# An antibody Fv against tubulin-specific chaperone A

The starting design is an antibody Fv, a paired heavy and light variable domain, for which modeling finds no reliable placement on the target. That target is tubulin-specific chaperone A from Agaricomycetes incertae sedis. All structures here are computed, so every effect on binding is a prediction and not a measurement.

Target sequence: MSEDNKVQAQLKRQLKIKTGIVQRYLKELALYKNETEDMQRKVDKLLADGVEGWDLKNARNMLEESKKMVPDTQGRLEKAVAELRDVTIQAKLDTGMHESEEYLKADEALEEAHL

Starting design: VH: QVQLVQSGAEVRKPGASTKVSCKASGYKFTSYKMHWVRQAPGQGLEWMGIIRTWDGDTTYAQKLQGRVTMTRDTSTSTVYMELSSLRSEDTAVYYCARLGGRLLLKPTTDSYWGQGTLVTVSS VL: QSVLTQPSSVSGTPGQRVTISCSGSSSNIGSRDVNWYQQLPGTAPKLLIYGNNKRASGVPDRFSGSKSGTSASLAISGLQSEDEADYYCAARDSSRRTWVFGGGTKLTVL

Predicted complex (target, then binder):
């Protein structure tokens, strides 16, 4: 019984921490995708307005840098999701854990990441 | 390269059960949910349910709750859909599918559908 | 009866722009992404639009999607004879953790 309580407390802590990591990367990925879309619109407007030279070159460089952040963040998210998934599988074996707030939040984060 | 291959067509009598298999290849099976969608002759698509392949958790359409069971075998990358207490209105093509869309686990946003399994329920 | 409401049919002539509507609720389209699927006769459906307005791989620019409030729309510009198909909207219904399809719209190219 005391060992069972320690295991549940450890699982709840792992669920909370790893859920937070997944949620952070989901938010960051959305921000980088929005940034990339904004920079693409800026480049498109400069081209439509006939702008040339340093302003166009700078906007294109910023777009390319923003594009690189997306796959990097996706890779980190994939690792974080795999770790959270492993903890949820472990937690699901425990009768009381899969009704806990920590488990439900982890489950929802996994749902959003898997669409 | 992604393939979903389903078991063959079946004919069943009312009251019987049917179990359709869907073998996945070309991707990491446990990274994606699997949907089942059916289409009666001349009708639209009807979502039946979803299984999370990594832990086997399922959610079913309310209309089918109590008659449908979805399972998976991670060692063979296969999903199963069993429908019991068959009625003539269960006659349909049954599809397993990854519905696609905004997938954060990469790499694909496309959908992938099995070839479909015709299940005919007739007396 | 489907949770997402689509017209049963729409028609147009080659070169026209047509739209297909999809009406839902705050628990699906209002809070979740909309996908659109194309189903050619005798085939499985194919993803056309995801994330409300993003085209799937290989889908021409003349297909576009939009969402406003609890409604979504698929637009096809420059209509071609090969666009004759059934079109379905779909979304997750978060209130039940389920997915729903619209009833489907048959597009006829005259």
């Amino acid at each position: 019984m005391s060992e069972d309580n320690k295991v549940q407390a450890q699982l709840k802590r792992q669920l909370k921490i790893k859920t937070g990591i997944v949620q952070r990367y989901l938010k960051e990925l959305a921000l980088y995708k929005n940034e990339t879309e904004d920079m693409q619109r800026k480049v498109d407007k400069l081209l439509a307005d006939g702008v040339e030279g340093w302003d166009l070159k700078n906007a294109r460089n910023m777009l390319e840098e923003s594009k690189k952040m997306v796959p990097d963040t996706q890779g980190r998210l994939e690792k974080a999701v795999a770790e959270l998934r492993d903890v949820t599988i472990q937690a699901k074996l425990d009768t009381g854990m899969h009704e806990s707030e920590e488990y439900l939040k982890a489950d929802e984060a996994l749902e959003e990441a898997h669409l | 390269q992604v393939q979903l291959v389903q078991s063959g067509a079946e004919v069943r009598k009312p009251g019987a059960s049917t179990k359709v298999s869907c073998k996945a290849s070309g991707y990491k099976f446990t990274s994606y949910k699997m949907h089942w969608v059916r289409q009666a002759p001349g009708q639209g698509l009807e979502w039946m349910g979803i299984i999370r392949t990594w832990d086997g958790d399922t959610t079913y359409a309310q209309k089918l709750q109590g008659r449908v069971t979805m399972t998976r075998d991670t060692s063979t990358s296969t999903v199963y859909m069993e429908l019991s207490s068959l009625r003539s209105e269960d006659t349909a093509v049954y599809y397993c599918a990854r519905l696609g869309g905004r997938l954060l686990l990469k790499p694909t946003t496309d959908s992938y559908w099995g070839q479909g399994t015709l299940v005919t329920v007739s007396s | 009866q489907s949770v997402l409401t689509q017209p049963s049919s729409v028609s147009g002539t080659p070169g026209q722009r047509v739209t297909i509507s999809c009406s839902g609720s705050s628990s699906n389209i209002g809070s979740r992404d909309v996908n659109w699927y194309q189903q050619l006769p005798g085939t499985a459906p194919k993803l056309l639009i995801y994330g409300n307005n993003k085209r799937a791989s290989g889908v021409p620019d003349r297909f576009s999607g939009s969402k406003s409030g609890t409604s979504a729309s698929l637009a096809i510009s420059g209509l071609q004879s090969e666009d004759e198909a059934d079109y379905y909207c779909a979304a997750r219904d978060s209130s039940r953790r389920t997915w729903v399809f619209g009833g489907g719209t048959k597009l006829t190219v005259l």

Residues are numbered sequentially along each chain, not by an antibody scheme. Each trial mutates the parent, the highest-ranking design up to that point, and is compared with it.

## The CDR-H3 loop and its neighbors

Trial 1 combines heavy R52G in CDR-H2 with heavy L104V in CDR-H3, and ranks lower. Both side chains shrink, but neither parent nor variant settles on the target, so contacts cannot explain the difference.

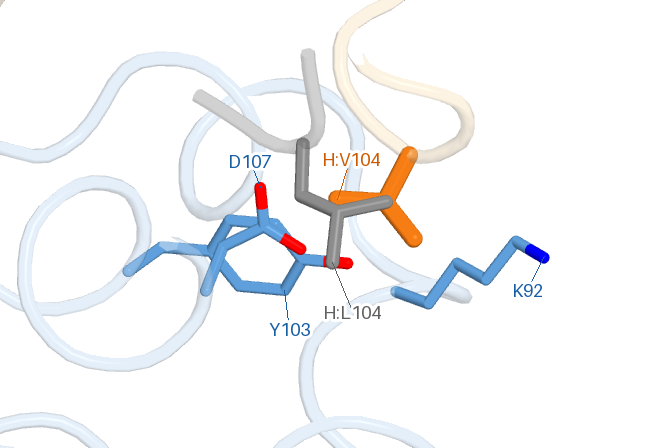
Heavy L104V with target K92, Y103 and D107, the old binder overlaid on the new pose; in close-ups, old side chains are gray, new ones orange and target residues blue. Only one of the repeated predictions is pictured each time, with dashes for its possible hydrogen bonds; the description keeps to bonds found in a majority of the models.

In trial 2, heavy K106E is expected to enhance affinity. A defined pose emerges, with the glutamate just reaching target K33 and Q74. Reversing the charge plausibly suits the nearby lysine, although the contact is faint. This variant becomes the parent.

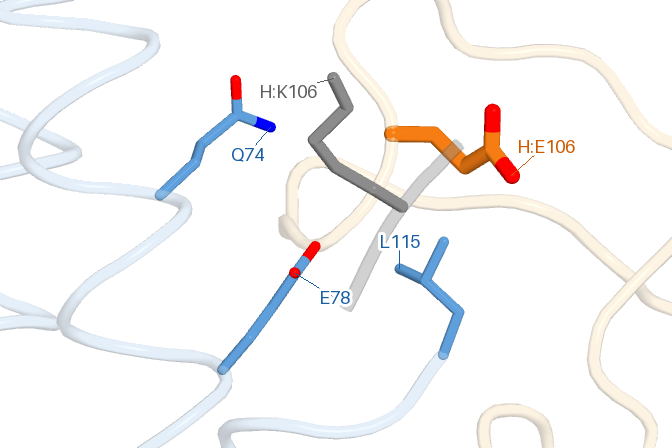
Heavy K106E with target Q74, E78 and L115.

Trial 3 introduces heavy L103V, L104F and L105I, and ranks higher. Heavy L104 only grazes the target, whereas F104 rests against target L26, L77, E78, V81 and A113 and hydrogen-bonds to Q74 through its backbone. Heavy V103 sits more firmly on target L115 than leucine does, while position 105 trades packing on target L77 for a brush with Q74. The broad aromatic ring seems well suited to this largely nonpolar patch, but the three effects cannot be separated. All three mutations are carried forward.

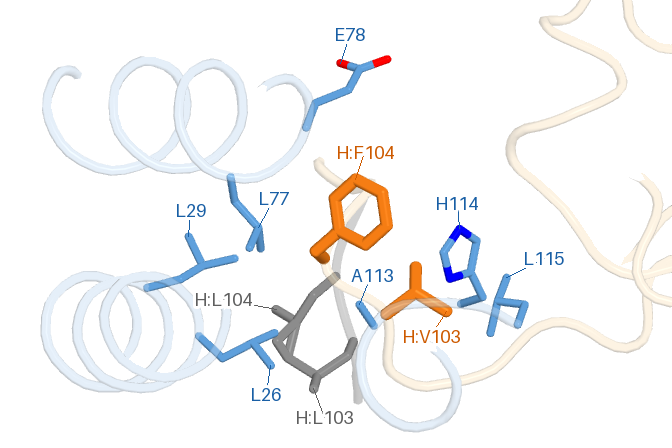
Heavy L104F and L103V with target L26, L29, L77, E78, A113, H114 and L115.

Heavy F104L with heavy E106L, trial 4, is expected to reduce affinity. Leucine at 104 keeps the backbone hydrogen bond but packs only against target L26. Leucine at 106 cannot form the salt bridge that E106 makes with target K33 in the parent. Either loss could matter, and a new backbone hydrogen bond from heavy K33 to target L115 evidently does not compensate.

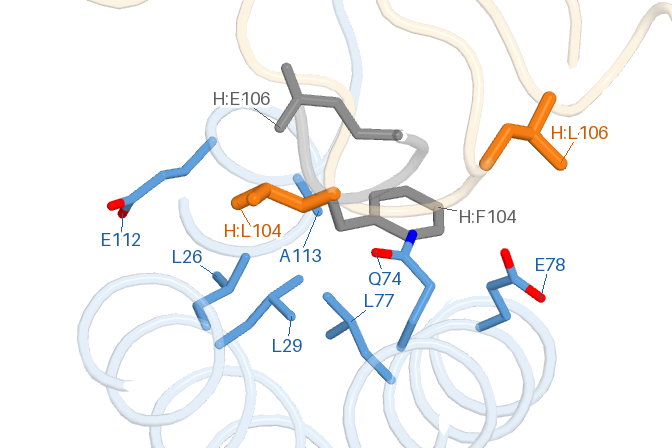
Heavy F104L and E106L with target L26, L29, Q74, L77, E78, E112 and A113.

## CDR-H1, CDR-H2 and the target's C-terminal end

Trial 5, heavy T30W in CDR-H1, ranks far lower. The parent's threonine merely skims target R85, yet the variant has no dependable pose. So slight a contact does not account for so large a drop.

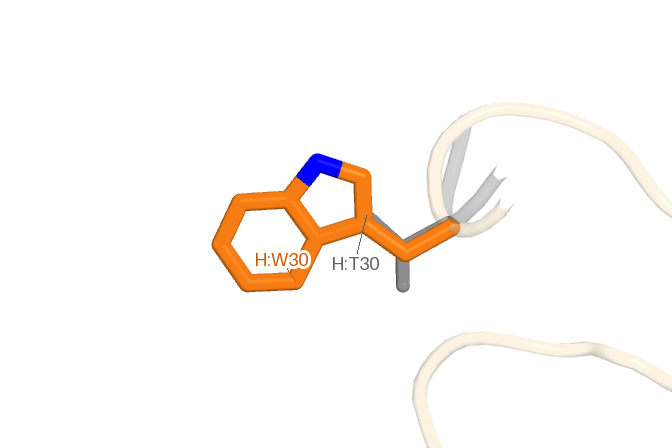
Heavy T30W, overlaid on the earlier design's pose, with no target residue close enough to draw.

Trial 6 pairs heavy S31N with heavy D55V and is expected to reduce affinity. Asparagine turns a marginal contact with target R85 into a hydrogen bond, and new interactions appear elsewhere, including a salt bridge from light R92 to target E111. Valine, however, gives up the salt bridge between heavy D55 and target K92 and makes little contact in return. That lost charge pair may outweigh the gains.

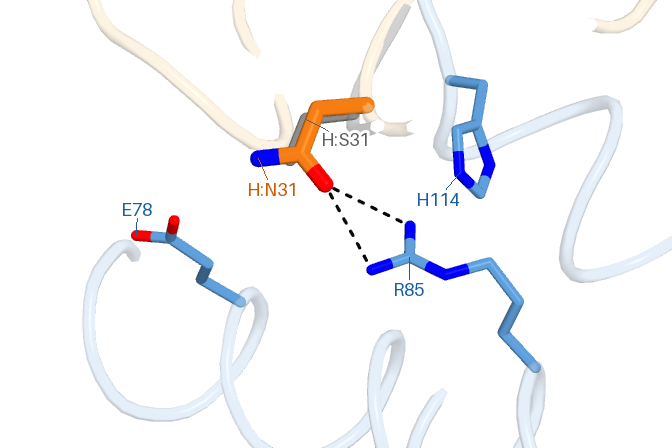
Heavy S31N with target E78, R85 and H114.

With heavy T109Y in CDR-H3, trial 7, the ranking is essentially unchanged. Threonine has no lasting contact, whereas tyrosine reaches target L115. Heavy F104 also picks up target Q74, but heavy K33 loses its own packing on L115, so the changes may cancel. The parent is retained.

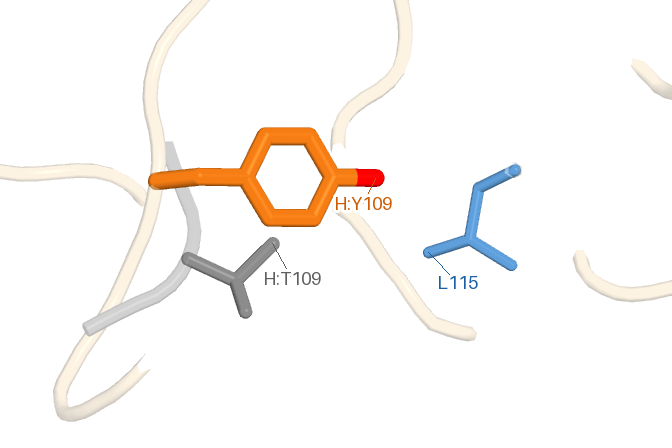
Heavy T109Y with target L115.

Trial 8, heavy S31G with heavy K33L, is expected to reduce affinity sharply. The variant cannot be placed reliably. In the parent, S31 is peripheral, while heavy K33 forms a salt bridge with target E111 and lies against H114 and L115. Leucine lacks the charge for that bridge, making K33L the likelier cause, though it is not tested alone.

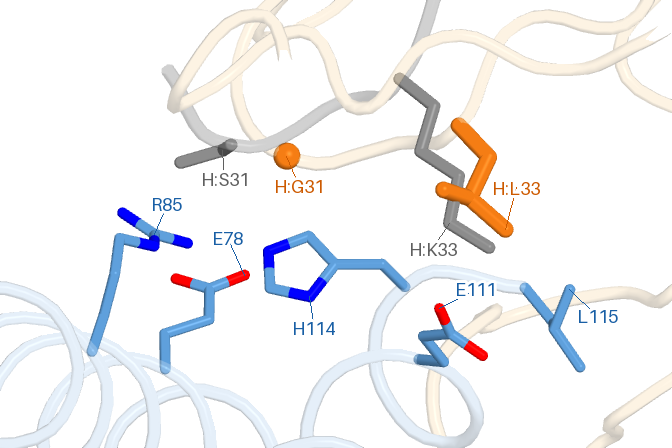
Heavy K33L and S31G with target E78, R85, E111, H114 and L115.

Heavy W54Y in CDR-H2 ranks far lower in trial 9. The parent's tryptophan lies against target R85 and H114, and with tyrosine the pose becomes uncertain. Aromatic character alone appears insufficient here, perhaps because the larger indole is needed to cover both residues.

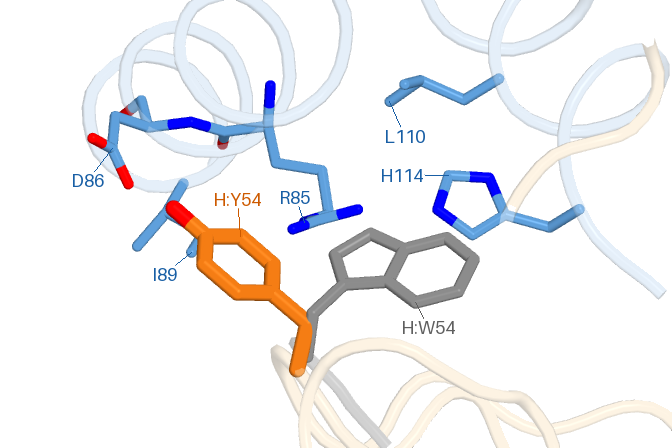
Heavy W54Y, overlaid on the earlier design's pose, with target R85, D86, I89, L110 and H114.

## Charged positions across the heavy and light chains

For trial 10, heavy D57Y with heavy G100R, a large reduction in affinity is expected. Tyrosine removes a salt bridge to target K92, and arginine adds bulk and charge where glycine just meets target L115. Either could disrupt binding, but the variant has no settled pose to show which.

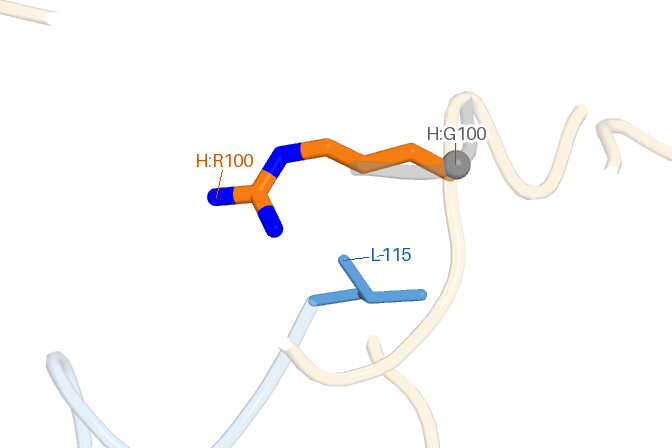
Heavy G100R, overlaid on the earlier design's pose, with target L115.

Trial 11 brings together heavy T30N, heavy S31R and light R97Y, and ranks much lower. Its placement is unresolved. In the parent, light R97 in CDR-L3 forms a salt bridge with target D107 and rests on E111, an acidic surface that should suit arginine better than tyrosine. Heavy T30 and S31 make only slight contacts, but an arginine at 31 could also be repelled by target R85.

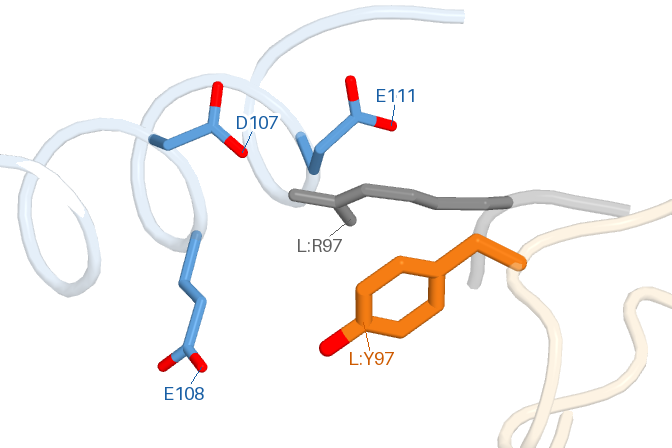
Light R97Y, overlaid on the earlier design's pose, with target D107, E108 and E111.

Heavy D57S and F104D, in trial 12, are expected to reduce affinity greatly. Again no clear pose results. Serine forfeits the salt bridge to target K92, while aspartate would put a small charged group on the phenylalanine's nonpolar patch, next to acidic target E78. Both are plausible causes.

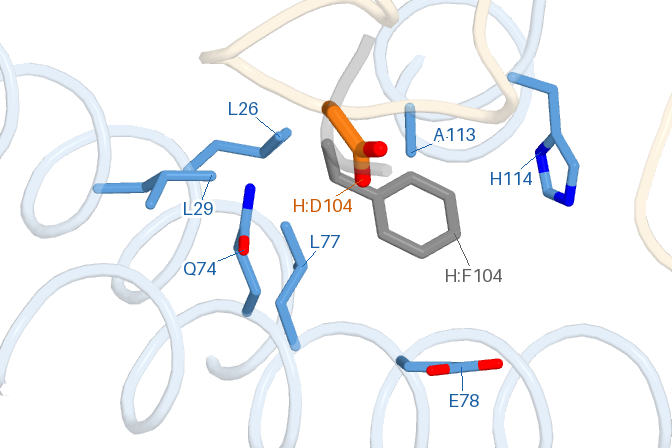
Heavy F104D, overlaid on the earlier design's pose, with target L26, L29, Q74, L77, E78, A113 and H114.

## Around target R85, H114 and L115

Trial 13 joins heavy R102L to heavy T109Y and ranks far higher. Where R102 only brushes target L115, leucine nestles against target E78, V81, A113 and H114. Y109 again meets target L115, and heavy F104 gains target A30 and K33 while losing L77. Because T109Y alone makes little difference on this same parent, R102L probably drives the gain by adding nonpolar packing, although the two may cooperate. Both enter the parent.

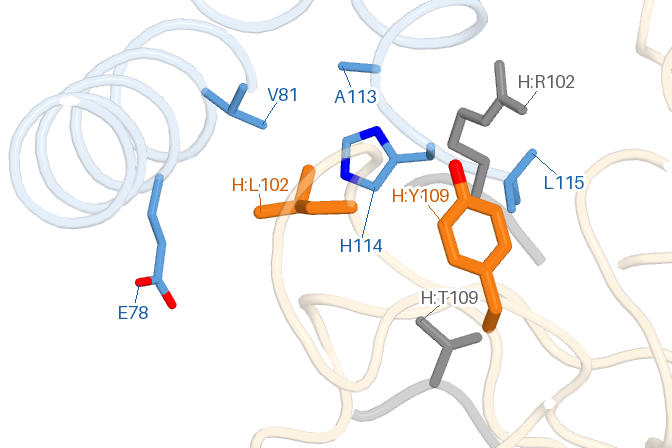
Heavy R102L and T109Y with target E78, V81, A113, H114 and L115, the old binder overlaid on the new pose.

In trial 14, heavy S31E with heavy T53G is expected to enhance affinity. Glutamate replaces serine's hydrogen bond to target R85 with a salt bridge, though it also approaches the like-charged target E78. Heavy K28 no longer sits close to R85, which may ease repulsion. Heavy F104 gains packing on target Q74, L77 and E78, while heavy L102 loses E78 and V81. Position 53 has no persistent contact before or after, but glycine could alter the loop's shape, so the salt bridge cannot take sole credit. Both mutations are kept.

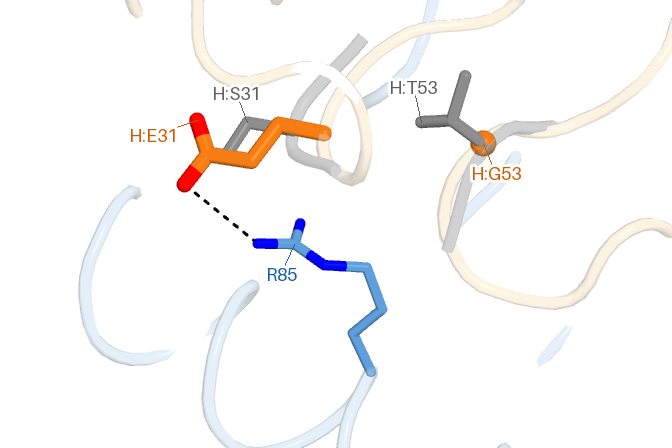
Heavy S31E and T53G with target R85.

Trial 15 combines heavy R52S, G101S and L102I, with affinity expected to fall substantially. Serine at 52 abandons arginine's salt bridges to target D107 and E111. Position 101 exchanges a backbone hydrogen bond to target L115 for packing on H114, and position 102 moves from H114 to target L26. The pose shifts, breaking the bridge from heavy E31 to target R85 and the hold of heavy K33 on H114. New contacts, including a bridge from heavy K33 to target D107, apparently do not offset these losses, which cannot be assigned to one mutation.

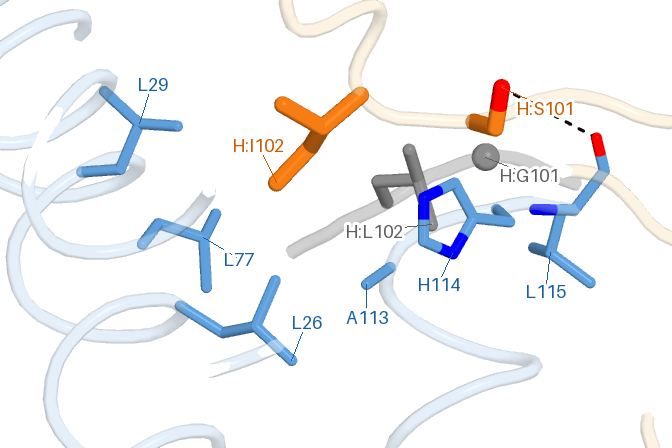
Heavy L102I and G101S with target L26, L29, L77, A113, H114 and L115, the old binder overlaid on the new pose.

Trial 16 applies heavy T30W to the current parent and ranks about level with it. Tryptophan, like threonine, only skims target R85, and light R97 gains a salt bridge to target E108. The contrast with trial 5 suggests that tolerance of this mutation depends on the rest of the binder. It is not carried forward.

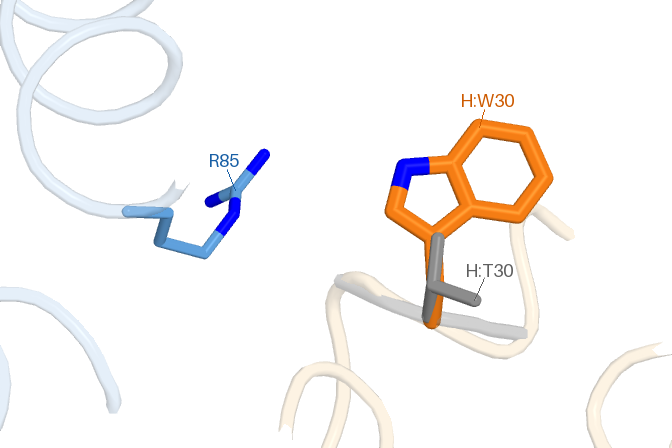
Heavy T30W with target R85.

## The resulting interface

The best design comes from trial 14. It ranks far higher than the start and has a confidently predicted interface. It carries heavy S31E, T53G, R102L, L103V, L104F, L105I, K106E and T109Y, with the light chain unchanged.

Final design: VH: QVQLVQSGAEVRKPGASTKVSCKASGYKFTEYKMHWVRQAPGQGLEWMGIIRGWDGDTTYAQKLQGRVTMTRDTSTSTVYMELSSLRSEDTAVYYCARLGGLVFIEPTYDSYWGQGTLVTVSS VL: QSVLTQPSSVSGTPGQRVTISCSGSSSNIGSRDVNWYQQLPGTAPKLLIYGNNKRASGVPDRFSGSKSGTSASLAISGLQSEDEADYYCAARDSSRRTWVFGGGTKLTVL

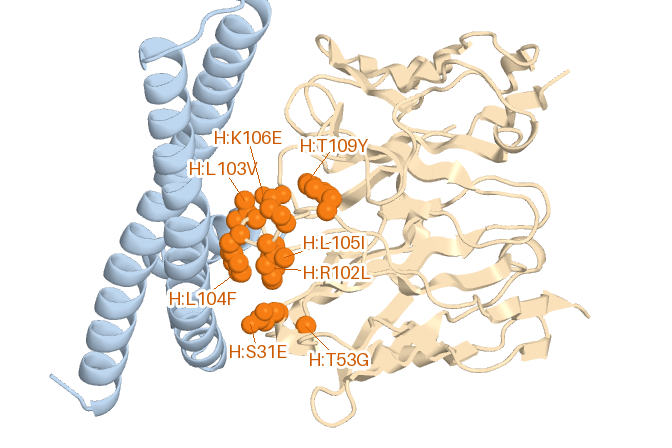
The whole final complex, with the target pale blue, the binder pale orange and side chains that differ from the start as orange spheres.

## What the predictions favor

The predictions favor a nonpolar CDR-H3 core: an aromatic ring at heavy 104 against target Q74, L77, E78 and V81, leucine at heavy 102 on H114, and valine at heavy 103 on A113 and L115. Backbone hydrogen bonds from heavy G101 and V103 hold the target's C-terminal end, and heavy Y109 and light R92 add packing on L115. In CDR-H2, heavy 54 favors tryptophan to span target R85, I89 and H114.

Around this core, the models favor complementary charges. Acidic side chains belong at heavy 31 for target R85, heavy 55 and 57 for target K92, and heavy 106 for target K33. Basic side chains at heavy 33 and 52 and light 96 and 97 meet the acidic stretch of target D107, E108 and E111.

The changes to avoid are removing these charge pairs, shrinking the aromatic side chains at heavy 54 or 104, and placing charge in the nonpolar core. Most of these preferences are inferred from combined mutations, with the most direct support going to tryptophan over tyrosine at heavy 54 and glutamate over lysine at heavy 106.